# Side-chain choices in a minibinder against a DUF47 family protein

The site on this target, a DUF47 family protein from unclassified Candidatus Bathyarchaeota, posed a problem of mixed chemistry. Its helices presented valines, alanines and tyrosines interspersed with charged and polar side chains. A binder had to cover the nonpolar surface while leaving the neighbouring polar groups either a partner or access to water.

Target sequence: MMERFIPILDIIRVRLREILTRTENSMNPWDMVELMMIGEDLVKLASDVQPRLIEVEHRVLSQSIREAGLGIRHRAKEVQGRSLNRDDEEYFKSVHEALGNLCEKIETGEYYEALRGVASSRKRRQKSHLI

Starting binder, 66 residues: SELEELKKTLTFFLEVYKKHKKDGGEGALTLAKFVKESIKLFIFIHLKGNEEAKEIVKEAEEILKQ

Backbone model:
Amino acid sequence: MMERFIPILDIIRVRLREILTRTENSMNPWDMVELMMIGEDLVKLASDVQPRLIEVEHRVLSQSIREAGLGIRHRAKEVQGRSLNRDDEEYFKSVHEALGNLCEKIETGEYYEALRGVASSRKRRQKSHLI
Amino acid sequence: SELEELKKTLTFFLEVYKKHKKDGGEGALTLAKFVKESIKLFIFIHLKGNEEAKEIVKEAEEILKQ
């Protein structure tokens, strides 16, 4: 496994945890301007890490973060044009919980080890062809 | 279109899921579980309540049961 792939999950973990804390703080009291900025920062996180992600499994992770950011930004902008309702609150809480669960799986190391294992198997197969 | 791009992303996730389920082994099956959760989140964010996406969501849910 190439060493440059190993630390990318730590970058994602640290930045995602910081964003999750901001998200929680933006839900008490509700702050749609901050939630839009959080959405933008999630998209930026995904974009910043994308060039360093070679394995398709890593791209699923980054794309998921990007899509969550787009969803939060869009919903927060929509709510600025009207009053916040219960469905909006559930939406933001649900996305926050899903991203929190993803972050926890990275923090426990399970996702990290699974990615390393699959990447190592692919590298051994490529090496056997003696390029 | 926006819907076509969403379909491409969902298809990509589903193909990664199916490949890891087929490959098997501890690492691949663990990644399949993570991809499955990513698919569920994607559907929730972008496709829930979207009548134009109803068929592709149904197909995705069938694949995830396998």

The binder met the site with two helices. Helix 1 lay over target residues V56, E57, V60 and Q63, while helix 2 ran from target Y111 and A114, past S64, to E67 and Y91. All structures and binding effects described here, however plausible, were computed rather than measured. Each design added one mutation to the baseline, meaning the best design up to that point.

## I45V

Variant I45V was predicted to lower affinity. In the baseline, I45 on binder helix 2 rested against target E67 and A68. Valine kept the branched, nonpolar character but was a carbon shorter, so it may have lacked the reach to fill this space. The variant could not be placed reliably on the target, which left that explanation an inference. I45 was retained.

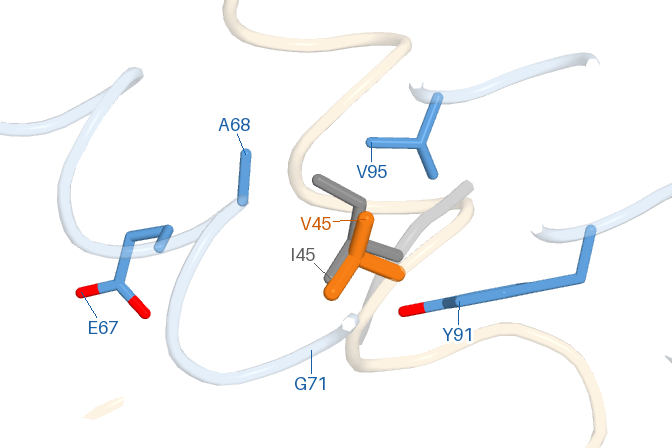
Close-up of I45V, with the old side chain in gray, the new one in orange and target E67, A68, G71, Y91 and V95 in blue. Each close-up shows one of several predicted models, with close polar atoms joined by dashes; the discussion ignores those that don't recur across predictions.

## F13M

With F13M, modelled binding dropped sharply. The ring of F13, on binder helix 1, had covered target V60 and Q63. Methionine remained hydrophobic but replaced a flat, rigid surface with a flexible chain, and no dependable binding geometry emerged. Hydrophobicity alone appeared insufficient here, and the baseline stood.

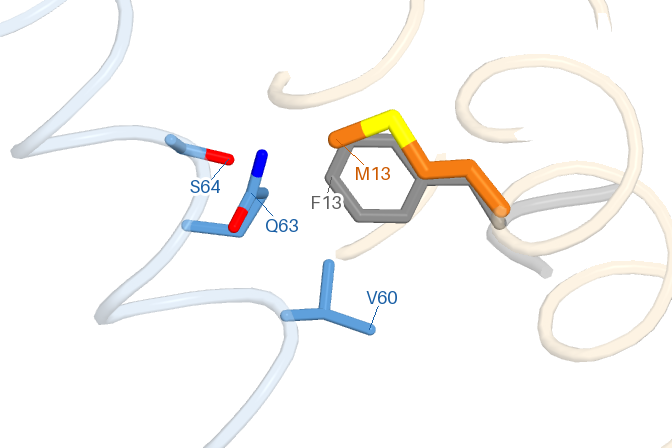
Binder mutation F13M beside target V60, Q63 and S64.

## V16W

When introduced into this binder, V16W severely impaired predicted binding. V16, on helix 1, had nestled against target V56 and V60 in a cluster of small nonpolar side chains. Tryptophan plausibly needed more room than this close approach allowed, although the modelled complex was too uncertain to demonstrate a clash. The mutation was discarded.

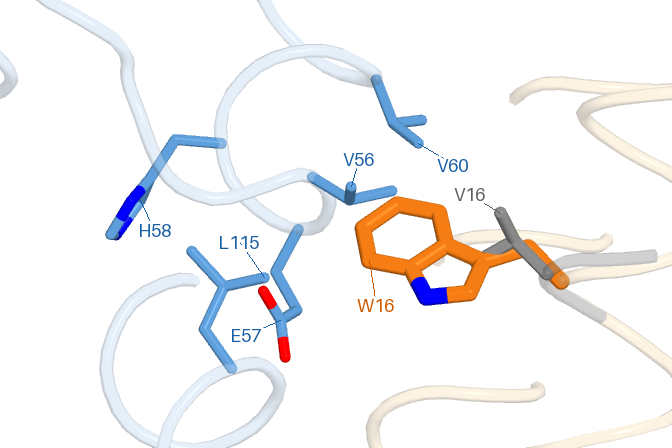
V16W shown with target V56, E57, H58, V60 and L115.

## F12I

Variant F12I was computed to be strongly affinity-lowering. Binder F12 had touched the same target valines, V56 and V60, from one turn earlier on helix 1. Isoleucine, shorter and branched near the backbone, probably could not span them as the ring had. Its own contacts could not be established, and F12 stayed.

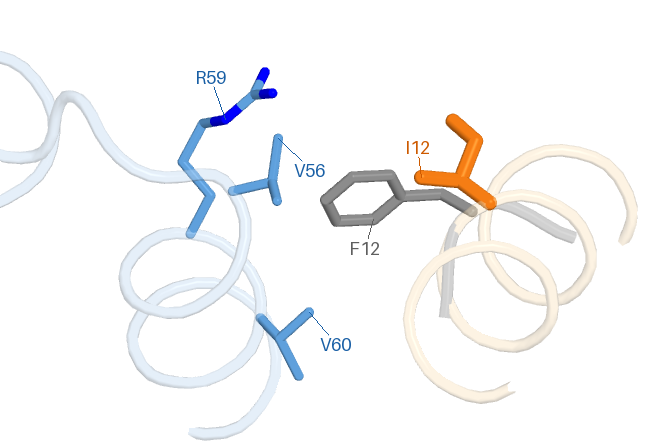
The F12I variant laid onto the baseline's pose, with target V56, R59 and V60.

## S38L

S38L was tried, and predicted binding fell. S38, in the middle of binder helix 2, had formed a hydrogen bond with target S64. Leucine added bulk and had no side-chain group capable of that bond, so it may have crowded the target hydroxyl while depriving it of a partner. No trustworthy arrangement was obtained to check this, and the baseline was unchanged.

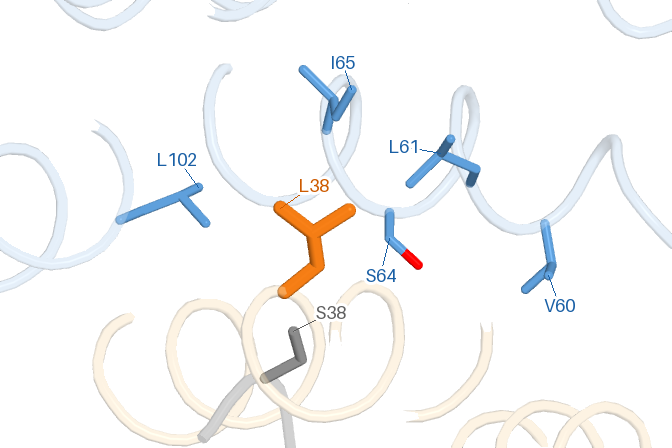
Close-up of S38L with target V60, L61, S64, I65 and L102.

## F13S

Introducing F13S weakened predicted binding, though less than F13M had. Serine removed the binder ring that had lain over target V60 and Q63, and the position of the binder became uncertain. Lost nonpolar contact was a likely cost, but it did not explain why serine fared better than the larger methionine. The mutation was dropped.

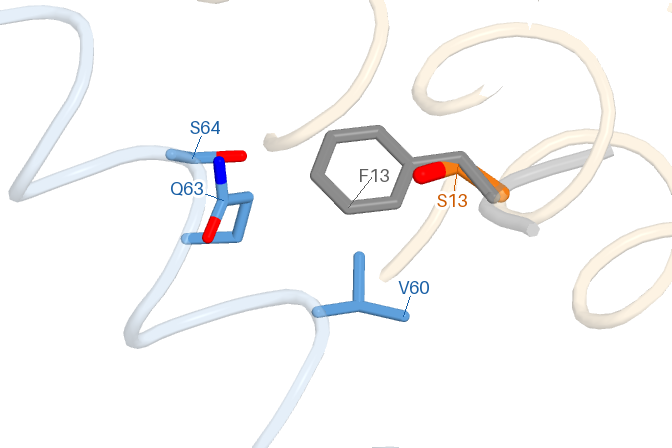
F13S shown alongside target V60, Q63 and S64.

## H46N

Variant H46N was predicted to reduce affinity greatly. H46, on binder helix 2, had leaned against target E67 and formed hydrogen bonds to both its side chain and its backbone. Asparagine could also donate hydrogen bonds, but its shorter reach and lack of a ring may have prevented the same arrangement. The variant gave no credible complex, and H46 was kept.

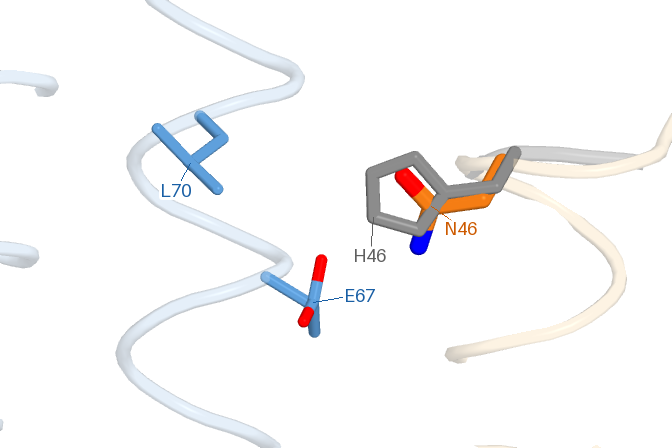
The H46N variant superimposed on the baseline's pose, with target E67 and L70.

## H20K

With H20K, binding declined in the model. H20, on binder helix 1, had both touched target E57 and formed a hydrogen bond with it. Lysine offered a complementary charge, yet no well-defined interface resulted. The compact ring may have mattered more than charge, or the nearby target R122 may have repelled the lysine. The baseline kept its histidine.

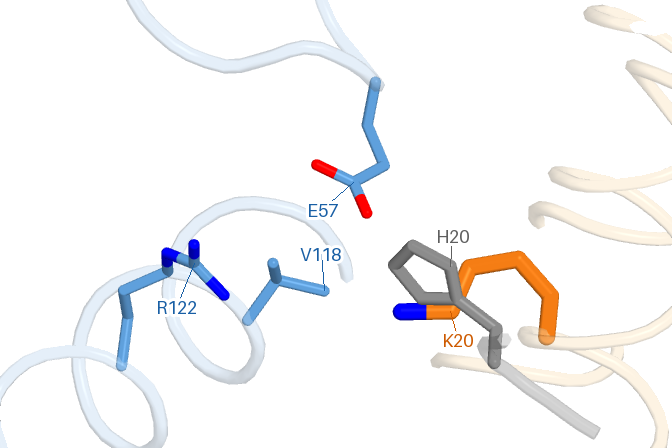
Binder mutation H20K with target E57, V118 and R122.

## F12H

When placed in this binder, F12H greatly impaired expected binding and was rejected. Histidine preserved a ring where binder F12 had met target V56 and V60, but it brought polar nitrogens that valine side chains could not satisfy. Its placement was unresolved. Together with F12I, the result suggested that this position needed a side chain both broad and nonpolar.

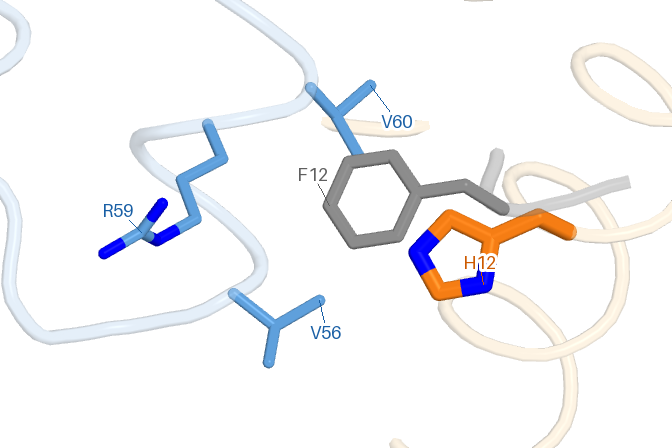
Close-up of F12H with target V56, R59 and V60.

## F13W

Variant F13W was modelled as strongly affinity-lowering. Tryptophan kept the aromatic character of binder F13 but enlarged the ring system facing target V60 and Q63, and no reliable contacts could be assigned. Since methionine and serine had also lost ground, a fairly specific fit for phenylalanine seemed likely. F13 remained in place.

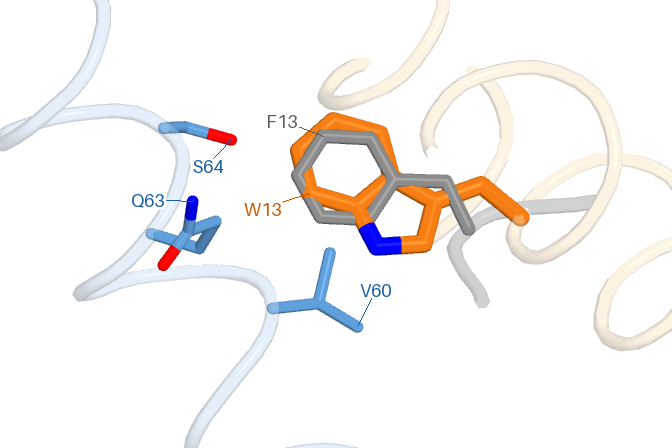
F13W drawn with target V60, Q63 and S64.

## F13D

F13D was tried, and computed binding fell steeply. Aspartate removed the binder's ring and put a negative charge where it had covered target V60 and Q63. Stripping water from a carboxylate beside a valine could explain why this was worse than the neutral serine, though the complex was too poorly defined to confirm it. The baseline again stood.

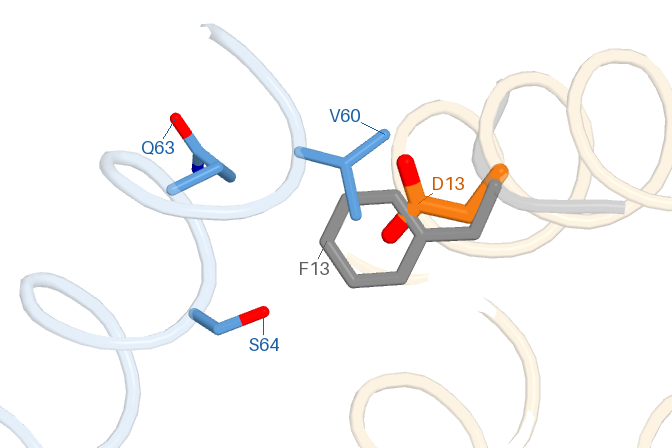
The F13D variant overlaid on the baseline's pose, with target V60, Q63 and S64.

## I45L

In this binder, I45L had essentially no effect on predicted binding. Leucine kept the contacts of binder I45 with target E67 and A68 and also reached target Y91 and V95. Elsewhere, binder T9 lost contact with target Q63, which may have offset the gain. Read alongside I45V, this suggested that the position tolerated different branching better than a loss of size. With no clear advantage, I45L was not carried forward.

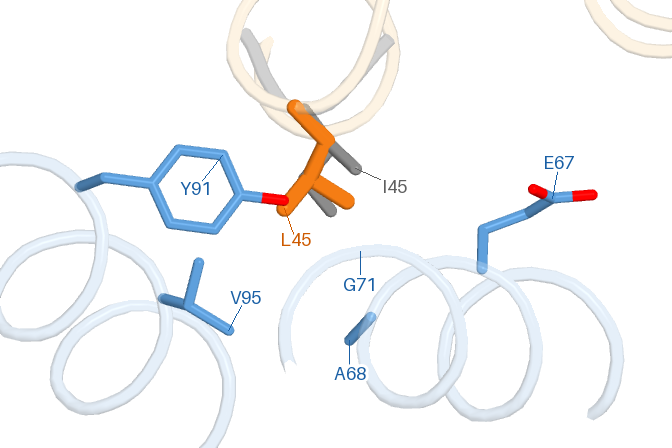
Binder mutation I45L with target E67, A68, G71, Y91 and V95.

## L31R

Variant L31R was predicted to cut affinity heavily. L31, on binder helix 2, had sat among target E57, Y111, A114, L115 and V118. Arginine might in principle have paired with E57, but the rest of that environment was largely nonpolar and probably a poor home for its charge. No convincing bound structure was found, and the mutation was set aside.

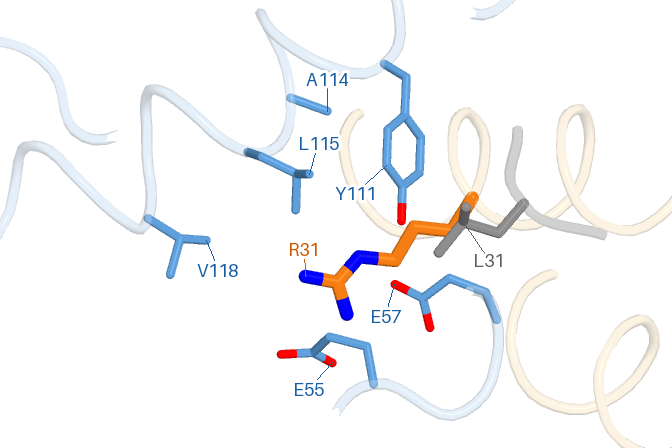
L31R shown with target E55, E57, Y111, A114, L115 and V118.

## S38D

With S38D, modelled binding rose sharply. Aspartate on binder helix 2 preserved the hydrogen bond that serine had made to target S64, and it added close contact with both S64 and target V60. Given the loss with leucine, the position seemed to reward a modest increase in size provided that hydrogen bonding survived. A carboxylate may also have accepted a stronger hydrogen bond than a hydroxyl. No salt bridge appeared, however, and the contacts only partly explained so large a gain. The S38D design became the baseline.

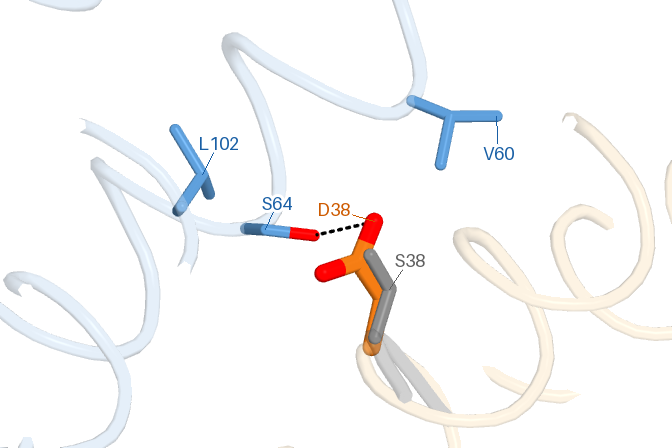
Close-up of S38D with target V60, S64 and L102.

## L31Y

When added to the S38D baseline, L31Y improved predicted binding. Tyrosine retained the contacts of binder L31 with target E57, Y111 and L115, gave up those with A114 and V118, and formed a new hydrogen bond to the backbone of E57. Unlike arginine, it offered an uncharged ring tipped with a hydroxyl, which plausibly suited a nonpolar patch with a polar edge.

The surrounding interface shifted too. Binder H20 reached target V118 and binder L41 reached target V95, while binder V35 parted from target V60, so the benefit could not be assigned to the hydrogen bond alone. L31Y joined S38D in the baseline.

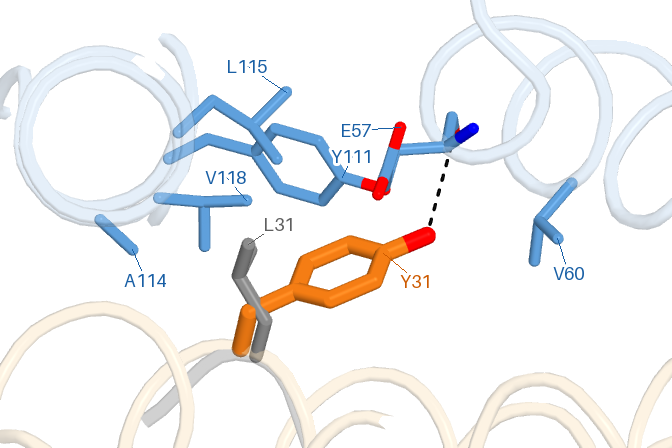
L31Y drawn with target E57, V60, Y111, A114, L115 and V118.

## F34Q

Variant F34Q was computed to lower affinity substantially relative to the baseline carrying S38D and L31Y. F34, on binder helix 2, had lain against target K105, E110 and Y111. Glutamine kept the Y111 contact and made a hydrogen bond to K105, but it lost the packing against K105 and E110. The ring had probably been covering the hydrocarbon portions of those charged side chains, and a hydrogen bond in competition with water was apparently poor compensation. F34 was retained.

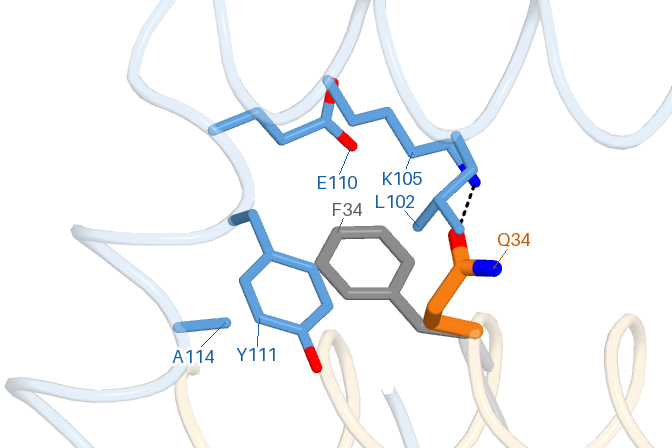
Binder mutation F34Q with target L102, K105, E110, Y111 and A114.

## The resulting design: L31Y with S38D

The best design overall carried L31Y and S38D. It was predicted to bind far better than the starting binder, and its interface was modelled with confidence.

Final sequence: SELEELKKTLTFFLEVYKKHKKDGGEGALTYAKFVKEDIKLFIFIHLKGNEEAKEIVKEAEEILKQ

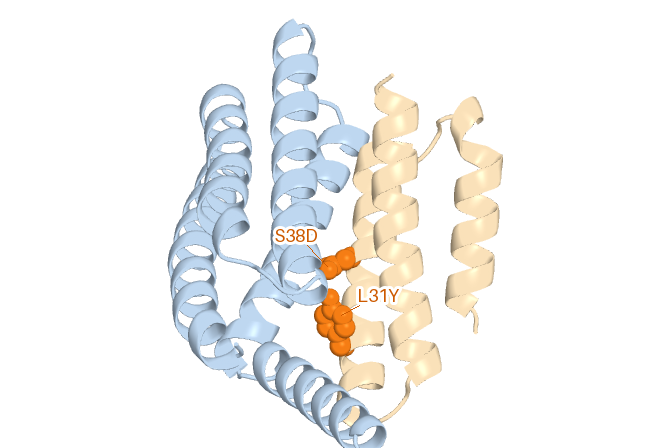
The whole final complex, with the target in pale blue, the binder in pale orange and the side chains changed by L31Y and S38D as orange spheres.

In this complex, binder D38 remained hydrogen-bonded to target S64, and binder Y31 to the backbone of target E57. The contact between D38 and target V60 was absent, making the S64 interaction the more consistent feature of that mutation. Binder K19 still lay near the like-charged target R122, a possible liability that no design tested.

## What the predictions favored at this site

On binder helix 1, the predictions favored closely fitted nonpolar side chains around target V56 and V60: phenylalanine at positions 12 and 13, and the small valine at 16. On helix 2, they favored phenylalanine at 34 and isoleucine or leucine at 45. Binder L41, F42 and F44 also lined the interface, but their preferences went untested.

The favored polar residues each had a specific partner. Binder H20 bonded to target E57, binder Y31 to the backbone of that same glutamate, binder D38 to target S64, and binder H46 to target E67.

The predictions argued against tryptophan at binder positions 13 and 16, leucine at 38, shortening at 45 or 46, and replacing the rings at 12, 13 or 34 with polar groups. They also gave no support to lysine at 20 or arginine at 31, despite the neighbouring target glutamate. What they favored was keeping the nonpolar core covered while placing hydrogen-bonding groups within reach of target S64 and the backbone of E57.